Tuning a nanobody against a DUF3788 family protein

A tryptophan on a loop, beside strands of mixed hydrophobic and small polar residues, marks this site on the DUF3788 family protein of Phocaeicola paurosaccharolyticus. All structures and binding outcomes here are computed, and none comes from an assay.

Target sequence: MEEKVLSIKEIFPNDEVLENILGKSYIAFSELRERLSEYNIIPEWTFYNDTKCWLCKLLLKKKNLAWLSANEGSFIVTCYFLERHLEDVEKSPISQTTKEAFYVSKSWGKLTPMTIVTSGETINNDIIEMILLKKTLK

Starting nanobody: QVQLQESGGGLVQAGGSLRLSCAVSGITDNIDVMYWYRQAPGKQRELVAIINYGGQTEYADSAKGRFTISRDNTKNTVYLQMDNLKPEDTAVYYCNAFVELPFYWGQGTQVTVSS

Predicted complex (target, then binder):
């Protein structure tokens, strides 16, 4: 029984597919895509055979700033930060709620994820702020 | 292998309560976000509740005030406390977990609310 979202390699996640999956959060996804395009940040979907799903990179040219993962009625944006970036995160305009969740997140090797869930029609502005922060970091 | 196992479903009279559990195994790291979904016969699967690692929650309108999502990070387990159940809450309830980048689904547990 198919339980996974975006799990068919032959079905590219175009706007029609994404609208079907995301439902009302497709409005938020569209807003995010439009706002990111103002910075030349473009979504790139790839099917990953090991997880059997489509995942999205949010790219500035060839630099991956963030990941977007789609679920039924929601999506998650994930930025990864290094330990040397913690002061930059602390100084950023990202909300304290998002920072506190990030500080307690478990690292994968030396990378710590900042994750933000969208399940309604509007995005949390912290998504934009964390991607723009990632854009500036080395 | 990541596996999700729901439990706690069953038959209950309207106005009653149930507590669902979902245990996640096959991973040693924290699970960032956990969800409950439900699917009634003939309907699309719908989101019920979300809880992030820090304990922040979101609820569908149909669940607000009656359902409570919670998690125990030491056991990698999410719970759904369902109070004041109504016949329209009858559905298969699925847990769902965001681990790293992909989502993982449980097999579902049946909840039946009789009038």
């Amino acid at each position: 029984m198919e339980e996974k979202v975006l799990s068919i390699k032959e079905i590219f996640p175009n706007d029609e597919v994404l609208e079907n999956i995301l439902g009302k959060s497709y409005i938020a996804f569209s807003e995010l895509r439009e706002r990111l395009s103002e910075y030349n940040i473009i979504p790139e979907w790839t099917f990953y055979n090991d997880t059997k799903c489509w995942l999205c990179k949010l790219l500035l040219k060839k630099k991956n700033l963030a990941w977007l993962s789609a679920n039924e009625g929601s999506f998650i944006v994930t930025c990864y930060f290094l330990e040397r970036h913690l002061e930059d995160v602390e100084k950023s305009p990202i909300s304290q709620t998002t920072k506190e969740a990030f500080y307690v997140s478990k690292s994968w090797g030396k990378l710590t994820p900042m994750t933000i869930v969208t399940s309604g029609e509007t995005i949390n502005n912290d998504i934009i702020e964390m991607i723009l922060l990632k854009k500036t970091l080395k | 292998q990541v596996q999700l196992q729901e439990s706690g479903g069953g038959l209950v009279q309207a106005g009653g309560s149930l507590r669902l559990s979902c245990a996640v195994s096959g991973i040693t790291d924290n699970i960032d976000v956990m969800y409950w979904y439900r699917q009634a016969p003939g309907k699309q699967r719908e989101l019920v509740a979300i809880i992030n690692y820090g304990g922040q929650t979101e609820y569908a309108d149909s669940a607000k005030g009656r359902f409570t999502i919670s998690r125990d990070n030491t056991k990698n387990t999410v719970y759904l406390q369902m109070d004041n159940l109504k016949p329209e809450d009858t559905a298969v309830y699925y847990c769902n977990a965001f681990v790293e980048l992909p989502f993982y689904w449980g097999q579902g547990t049946q909840v039946t609310v009789s009038s």

Each mutant is made from, and compared with, the best nanobody so far, called the parent sequence.

1. Phe98→Tyr adds a hydroxyl to a CDR3 ring that rests on target Ile76. Predicted binding is much weaker, and the mutation is dropped. No reliable pose emerges, so contacts cannot explain the loss.

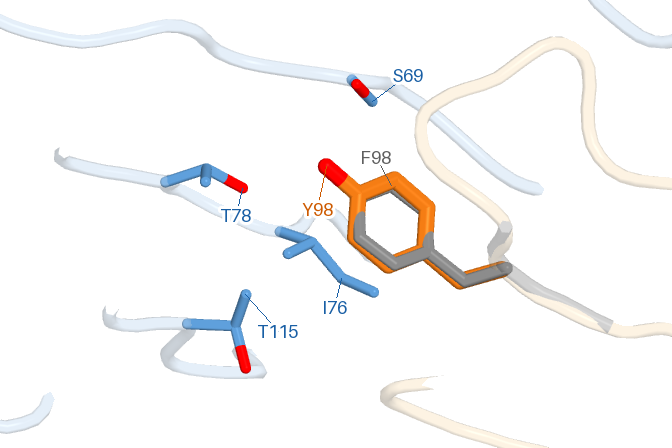
Phe98→Tyr overlaid on the parent's pose, with the old side chain gray, the new one orange, and target Ser69, Ile76, Thr78 and Thr115 blue. Throughout, dashed lines are the polar contacts of just the one model drawn; the text goes by what most predictions agree on, which may be fewer bonds.

2. Gly54→Ala adds a methyl at a CDR2 position with no lasting target contact. The predicted effect is strongly negative, and glycine stays. The complex cannot be modelled with confidence; the loop may need a backbone shape that glycine adopts more easily.

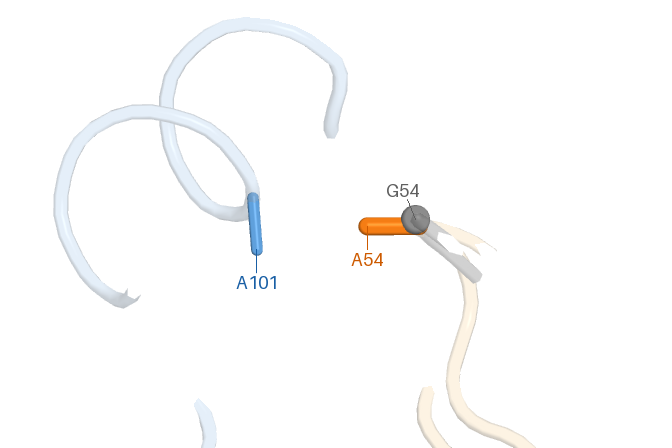
Gly54→Ala overlaid on the parent's pose, near target Ala101.

3. Pro102→Val and Phe103→Ile alter CDR3, where proline touches target Thr51 and phenylalanine covers target Ser69, Ala70, Asn71 and Ile76. A large predicted gain makes this the parent sequence. Val102 keeps target Thr51, Ile103 touches only target Asn71, and framework Arg45 gains a salt bridge to target Glu2, while CDR1 gains and loses contacts. The loop may settle more comfortably, though neither mutation can be credited alone.

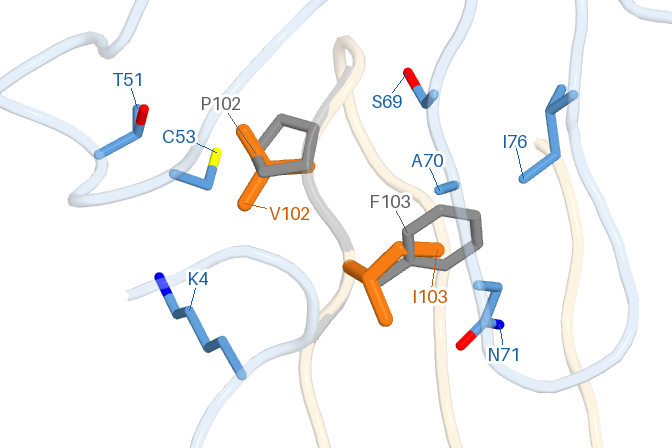
Pro102→Val and Phe103→Ile beside target Thr51, Ser69, Asn71 and Ile76.

4. Phe98→Tyr is now paired with Glu100→Arg in CDR3. The ring lies against target Ser69, Ile76 and Thr115, while the glutamate grazes target Tyr80. Predicted binding is improved, and both mutations are carried forward. Tyr98 retains the packing and hydrogen-bonds to target Thr78, and Arg100 meets the loop tryptophan, target Trp108, plausibly because arginine suits aromatic faces. The contrast with mutant 1 suggests that tyrosine's effect depends on its CDR3 neighbours.

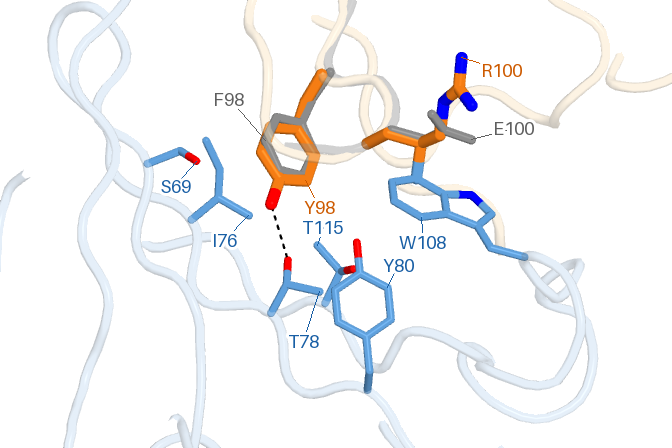
Phe98→Tyr and Glu100→Arg with target Ile76, Thr78, Tyr80 and Trp108.

5. Tyr35→Ser and Tyr53→Gln remove two rings. The first, in CDR1, touches target Asn71 and hydrogen-bonds to target Ser74; the second, in CDR2, leans on target Val104 and Ser105. This is expected to be a weaker binder and is set aside. Ser35 has no stable contact, and Gln53 hydrogen-bonds to the backbone of target Val104, probably too little to repay the lost packing.

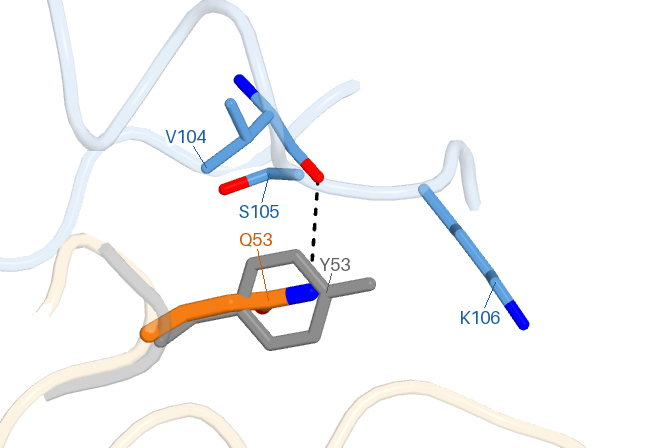
Tyr53→Gln near target Val104, Ser105 and Lys106.

6. Arg100→Glu and Val102→Pro restore two starting residues, replacing side chains that touch target Trp108 and target Thr51 and Cys53, respectively. The predicted loss is large, so the parent sequence stands. There is no dependable pose to interpret, but the mutant shares Tyr98, Glu100 and Pro102 with mutant 1, hinting that this combination fits poorly.

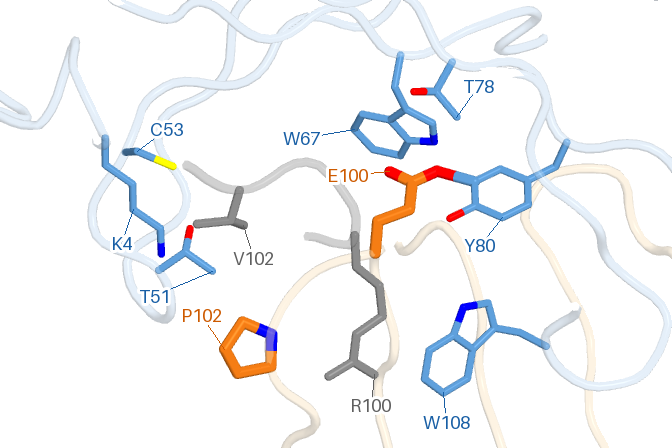
Arg100→Glu and Val102→Pro with target Thr51, Cys53 and Trp108.

7. Tyr53→Ile puts a branched aliphatic group in place of the ring on target Val104 and Ser105. Predicted binding is stronger, and Ile53 joins the parent sequence. It nestles against target Ala101 and Val104, although binder Gln56 loses a hydrogen bond to the backbone of target Thr97. A compact hydrophobe seems to suit this nonpolar helix face.

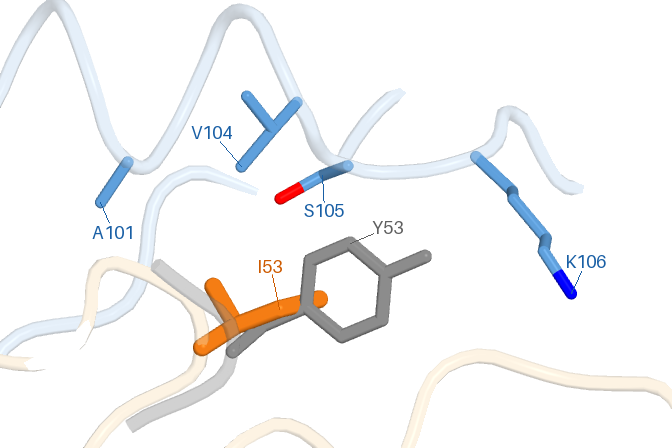
Tyr53→Ile near target Ala101, Val104 and Ser105.

8. Ile53→Gln and Arg100→Ser replace that hydrophobe on the target helix and the arginine on target Trp108. The predicted effect is negative, and neither is kept. Gln53 touches target Val104 and Ser105 but not Ala101, while Ser100 only brushes target Tyr80. Lost packing at either position could be responsible.

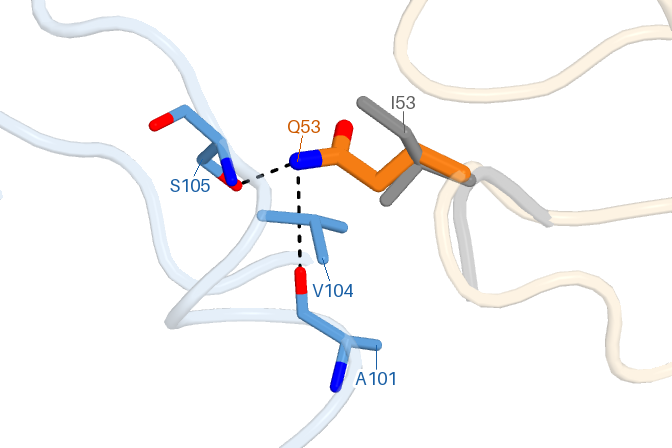
Ile53→Gln near target Ala101, Val104 and Ser105.

9. Glu58→Leu replaces a CDR2 residue hydrogen-bonded to target Ser119, and Arg100→Ile replaces the partner of target Trp108. Predicted binding is greatly reduced, and the mutant is discarded. The pose shifts: Leu58 meets the target's Glu100 and Ala101, binder Ile100 finds no steady partner, and binder Tyr35 loses target Asn71 and Ser74. The original polar side chains may help hold the nanobody in register.

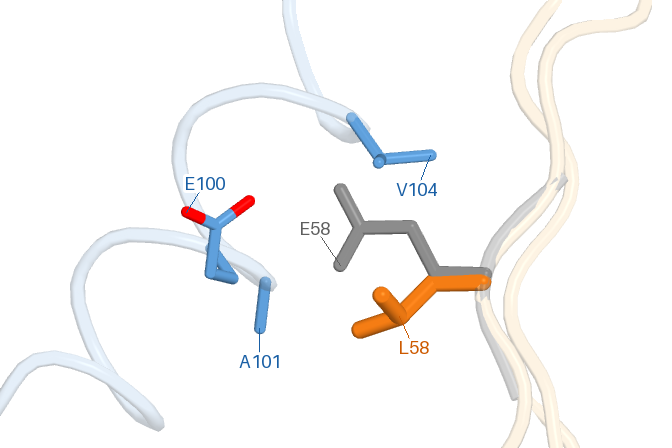
Glu58→Leu near target Glu100, Ala101 and Val104, with the parent overlaid on the mutant's pose.

10. Asp32→Phe changes a CDR1 residue on target Thr115, and Leu101→Arg changes a CDR3 residue on target Leu55, Trp67 and Thr78. The result is a predicted loss, leaving the parent sequence in place. Phe32 spreads over target Ser105, Pro113 and Thr115. Arg101 retains a backbone hydrogen bond to target Ser69 but packs only against target Trp67. The ring's wider contact apparently does not offset what the pair gives up.

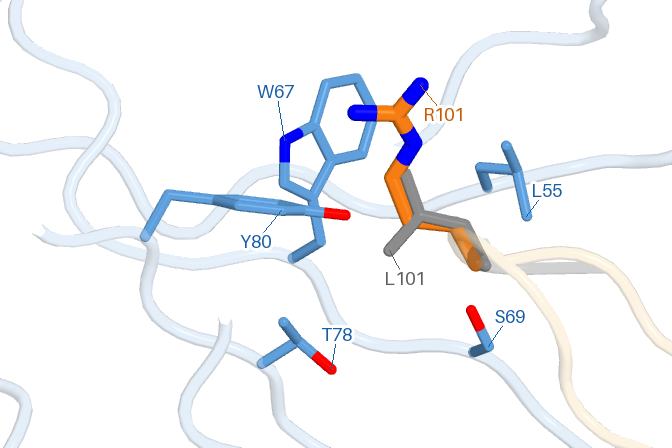
Leu101→Arg among target Leu55, Trp67, Ser69 and Thr78.

11. Tyr98→Phe removes the hydroxyl bonded to target Thr78, while Leu101→Arg again replaces the leucine on target Leu55, Trp67 and Thr78. Predicted binding is essentially unchanged, and neither is adopted. Phe98 keeps the ring's packing, and Arg101 behaves as before. Unless the effects cancel, both are tolerated, which points to Phe32 as the likelier liability in mutant 10.

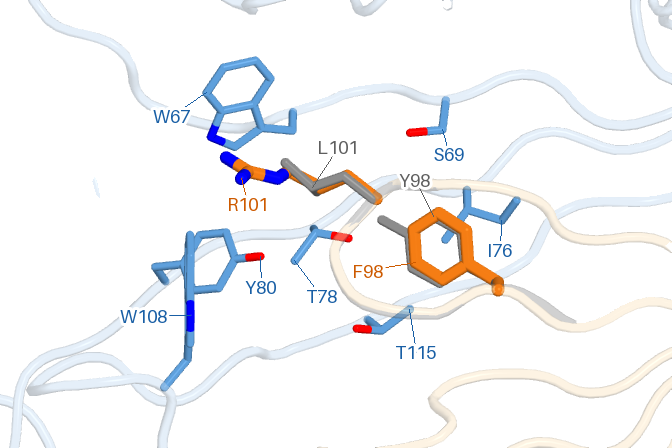
Tyr98→Phe and Leu101→Arg with target Trp67, Ser69, Ile76 and Thr78.

12. Asn30→Ser shortens a CDR1 residue that touches target Ser105 and bonds to the backbone of target Lys106. Tyr98→Asp replaces the ring over target Ser69, Ile76 and Thr115. A much weaker binder is expected, and both are dropped. Ser30 merely touches target Lys106, Asp98 retains only target Ile76, and hydrogen bonds to target Ser69 and Ser74 also disappear. A charge against isoleucine is probably costly, though its effect is not isolated.

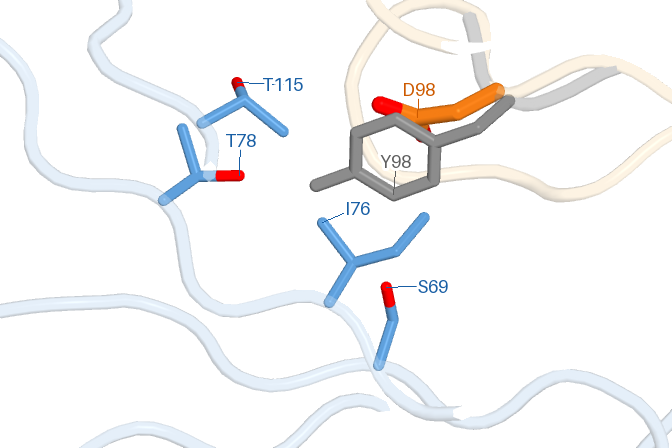
Tyr98→Asp over target Ser69, Ile76, Thr78 and Thr115.

13. Ile53→Tyr and Arg100→Gly change the residues on target Ala101 and Val104 and on target Trp108. Predicted binding is far weaker, so the parent sequence is retained. Tyr53 returns to target Val104 and Ser105, and Gly100 makes no lasting contact. The loss exceeds what simply undoing mutant 7 would suggest, implicating the missing arginine or glycine's flexibility.

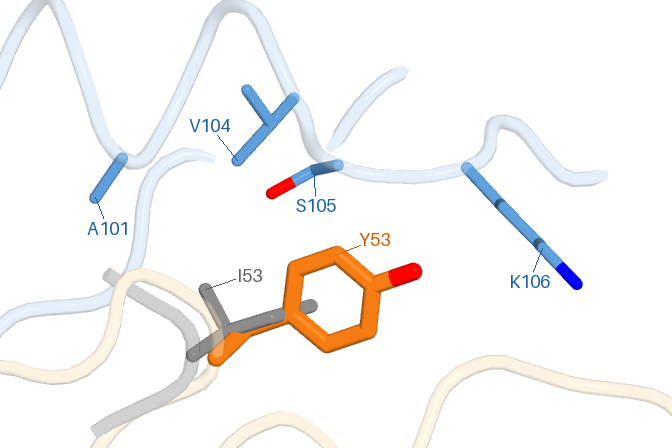
Ile53→Tyr near target Ala101, Val104 and Ser105.

14. Val33→Leu lengthens a CDR1 side chain that scarcely reaches target Thr115. The predicted effect is about neutral, and valine stays. Leu33 contacts target Ile76, Thr115 and Val117, and binder Tyr98 gains a hydrogen bond to target Ser69. Binder Tyr35 and Leu101 lose contacts, however, so the changes may balance.

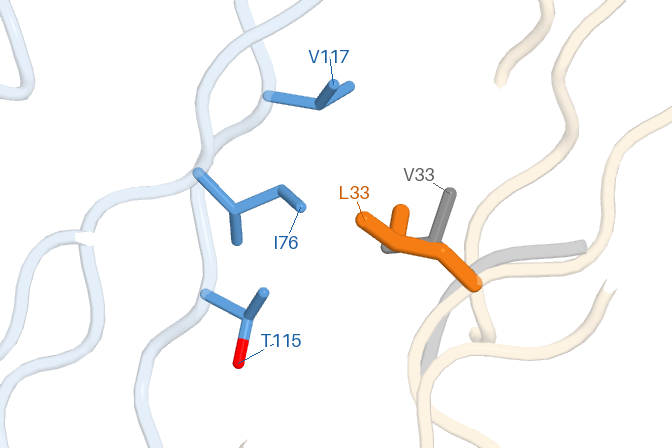
Val33→Leu facing target Ile76, Thr115 and Val117.

15. Gln56→Ala trims a CDR2 residue on target Thr97, and Tyr104→Ile replaces a CDR3 ring that skims target Lys4. Predicted binding is about the same, and neither is taken up. Ala56 hardly reaches target Thr97 and Ile104 has no steady contact, suggesting that both positions are peripheral.

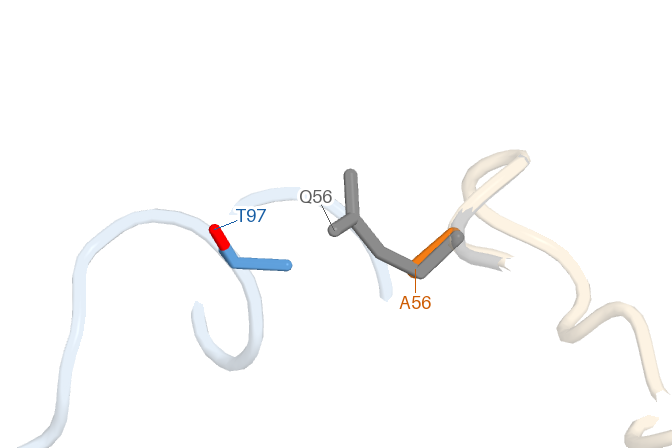
Gln56→Ala beside target Thr97.

The best design is mutant 7, which carries Tyr53→Ile, Phe98→Tyr, Glu100→Arg, Pro102→Val and Phe103→Ile and is predicted to bind much more strongly than the start.

Final nanobody: QVQLQESGGGLVQAGGSLRLSCAVSGITDNIDVMYWYRQAPGKQRELVAIINIGGQTEYADSAKGRFTISRDNTKNTVYLQMDNLKPEDTAVYYCNAYVRLVIYWGQGTQVTVSS

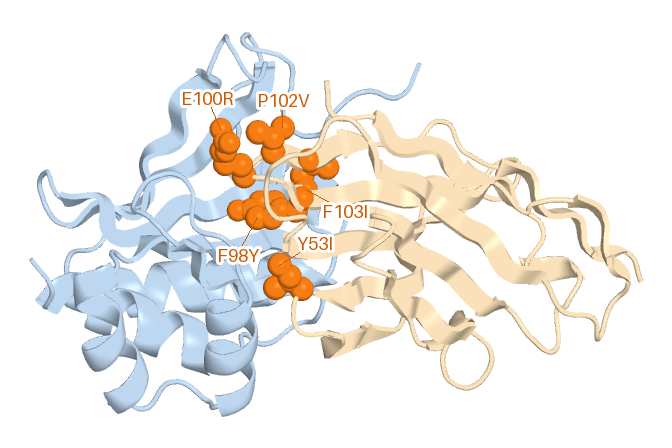
The final complex, with the target pale blue, the nanobody pale orange and the mutated side chains as orange spheres.

For this target, the predictions favor an aromatic ring at binder position 98 over target Ile76, arginine at 100 against target Trp108, valine and isoleucine together at 102 and 103, and a compact hydrophobe at 53 against target Ala101 and Val104. They also favor keeping binder Gly54 and, on the evidence of paired mutations only, the hydrogen-bonding Asn30, Tyr35 and Glu58. They argue against aspartate at 98, Tyr98 combined with binder Glu100 and Pro102, and probably a bulky ring at 32.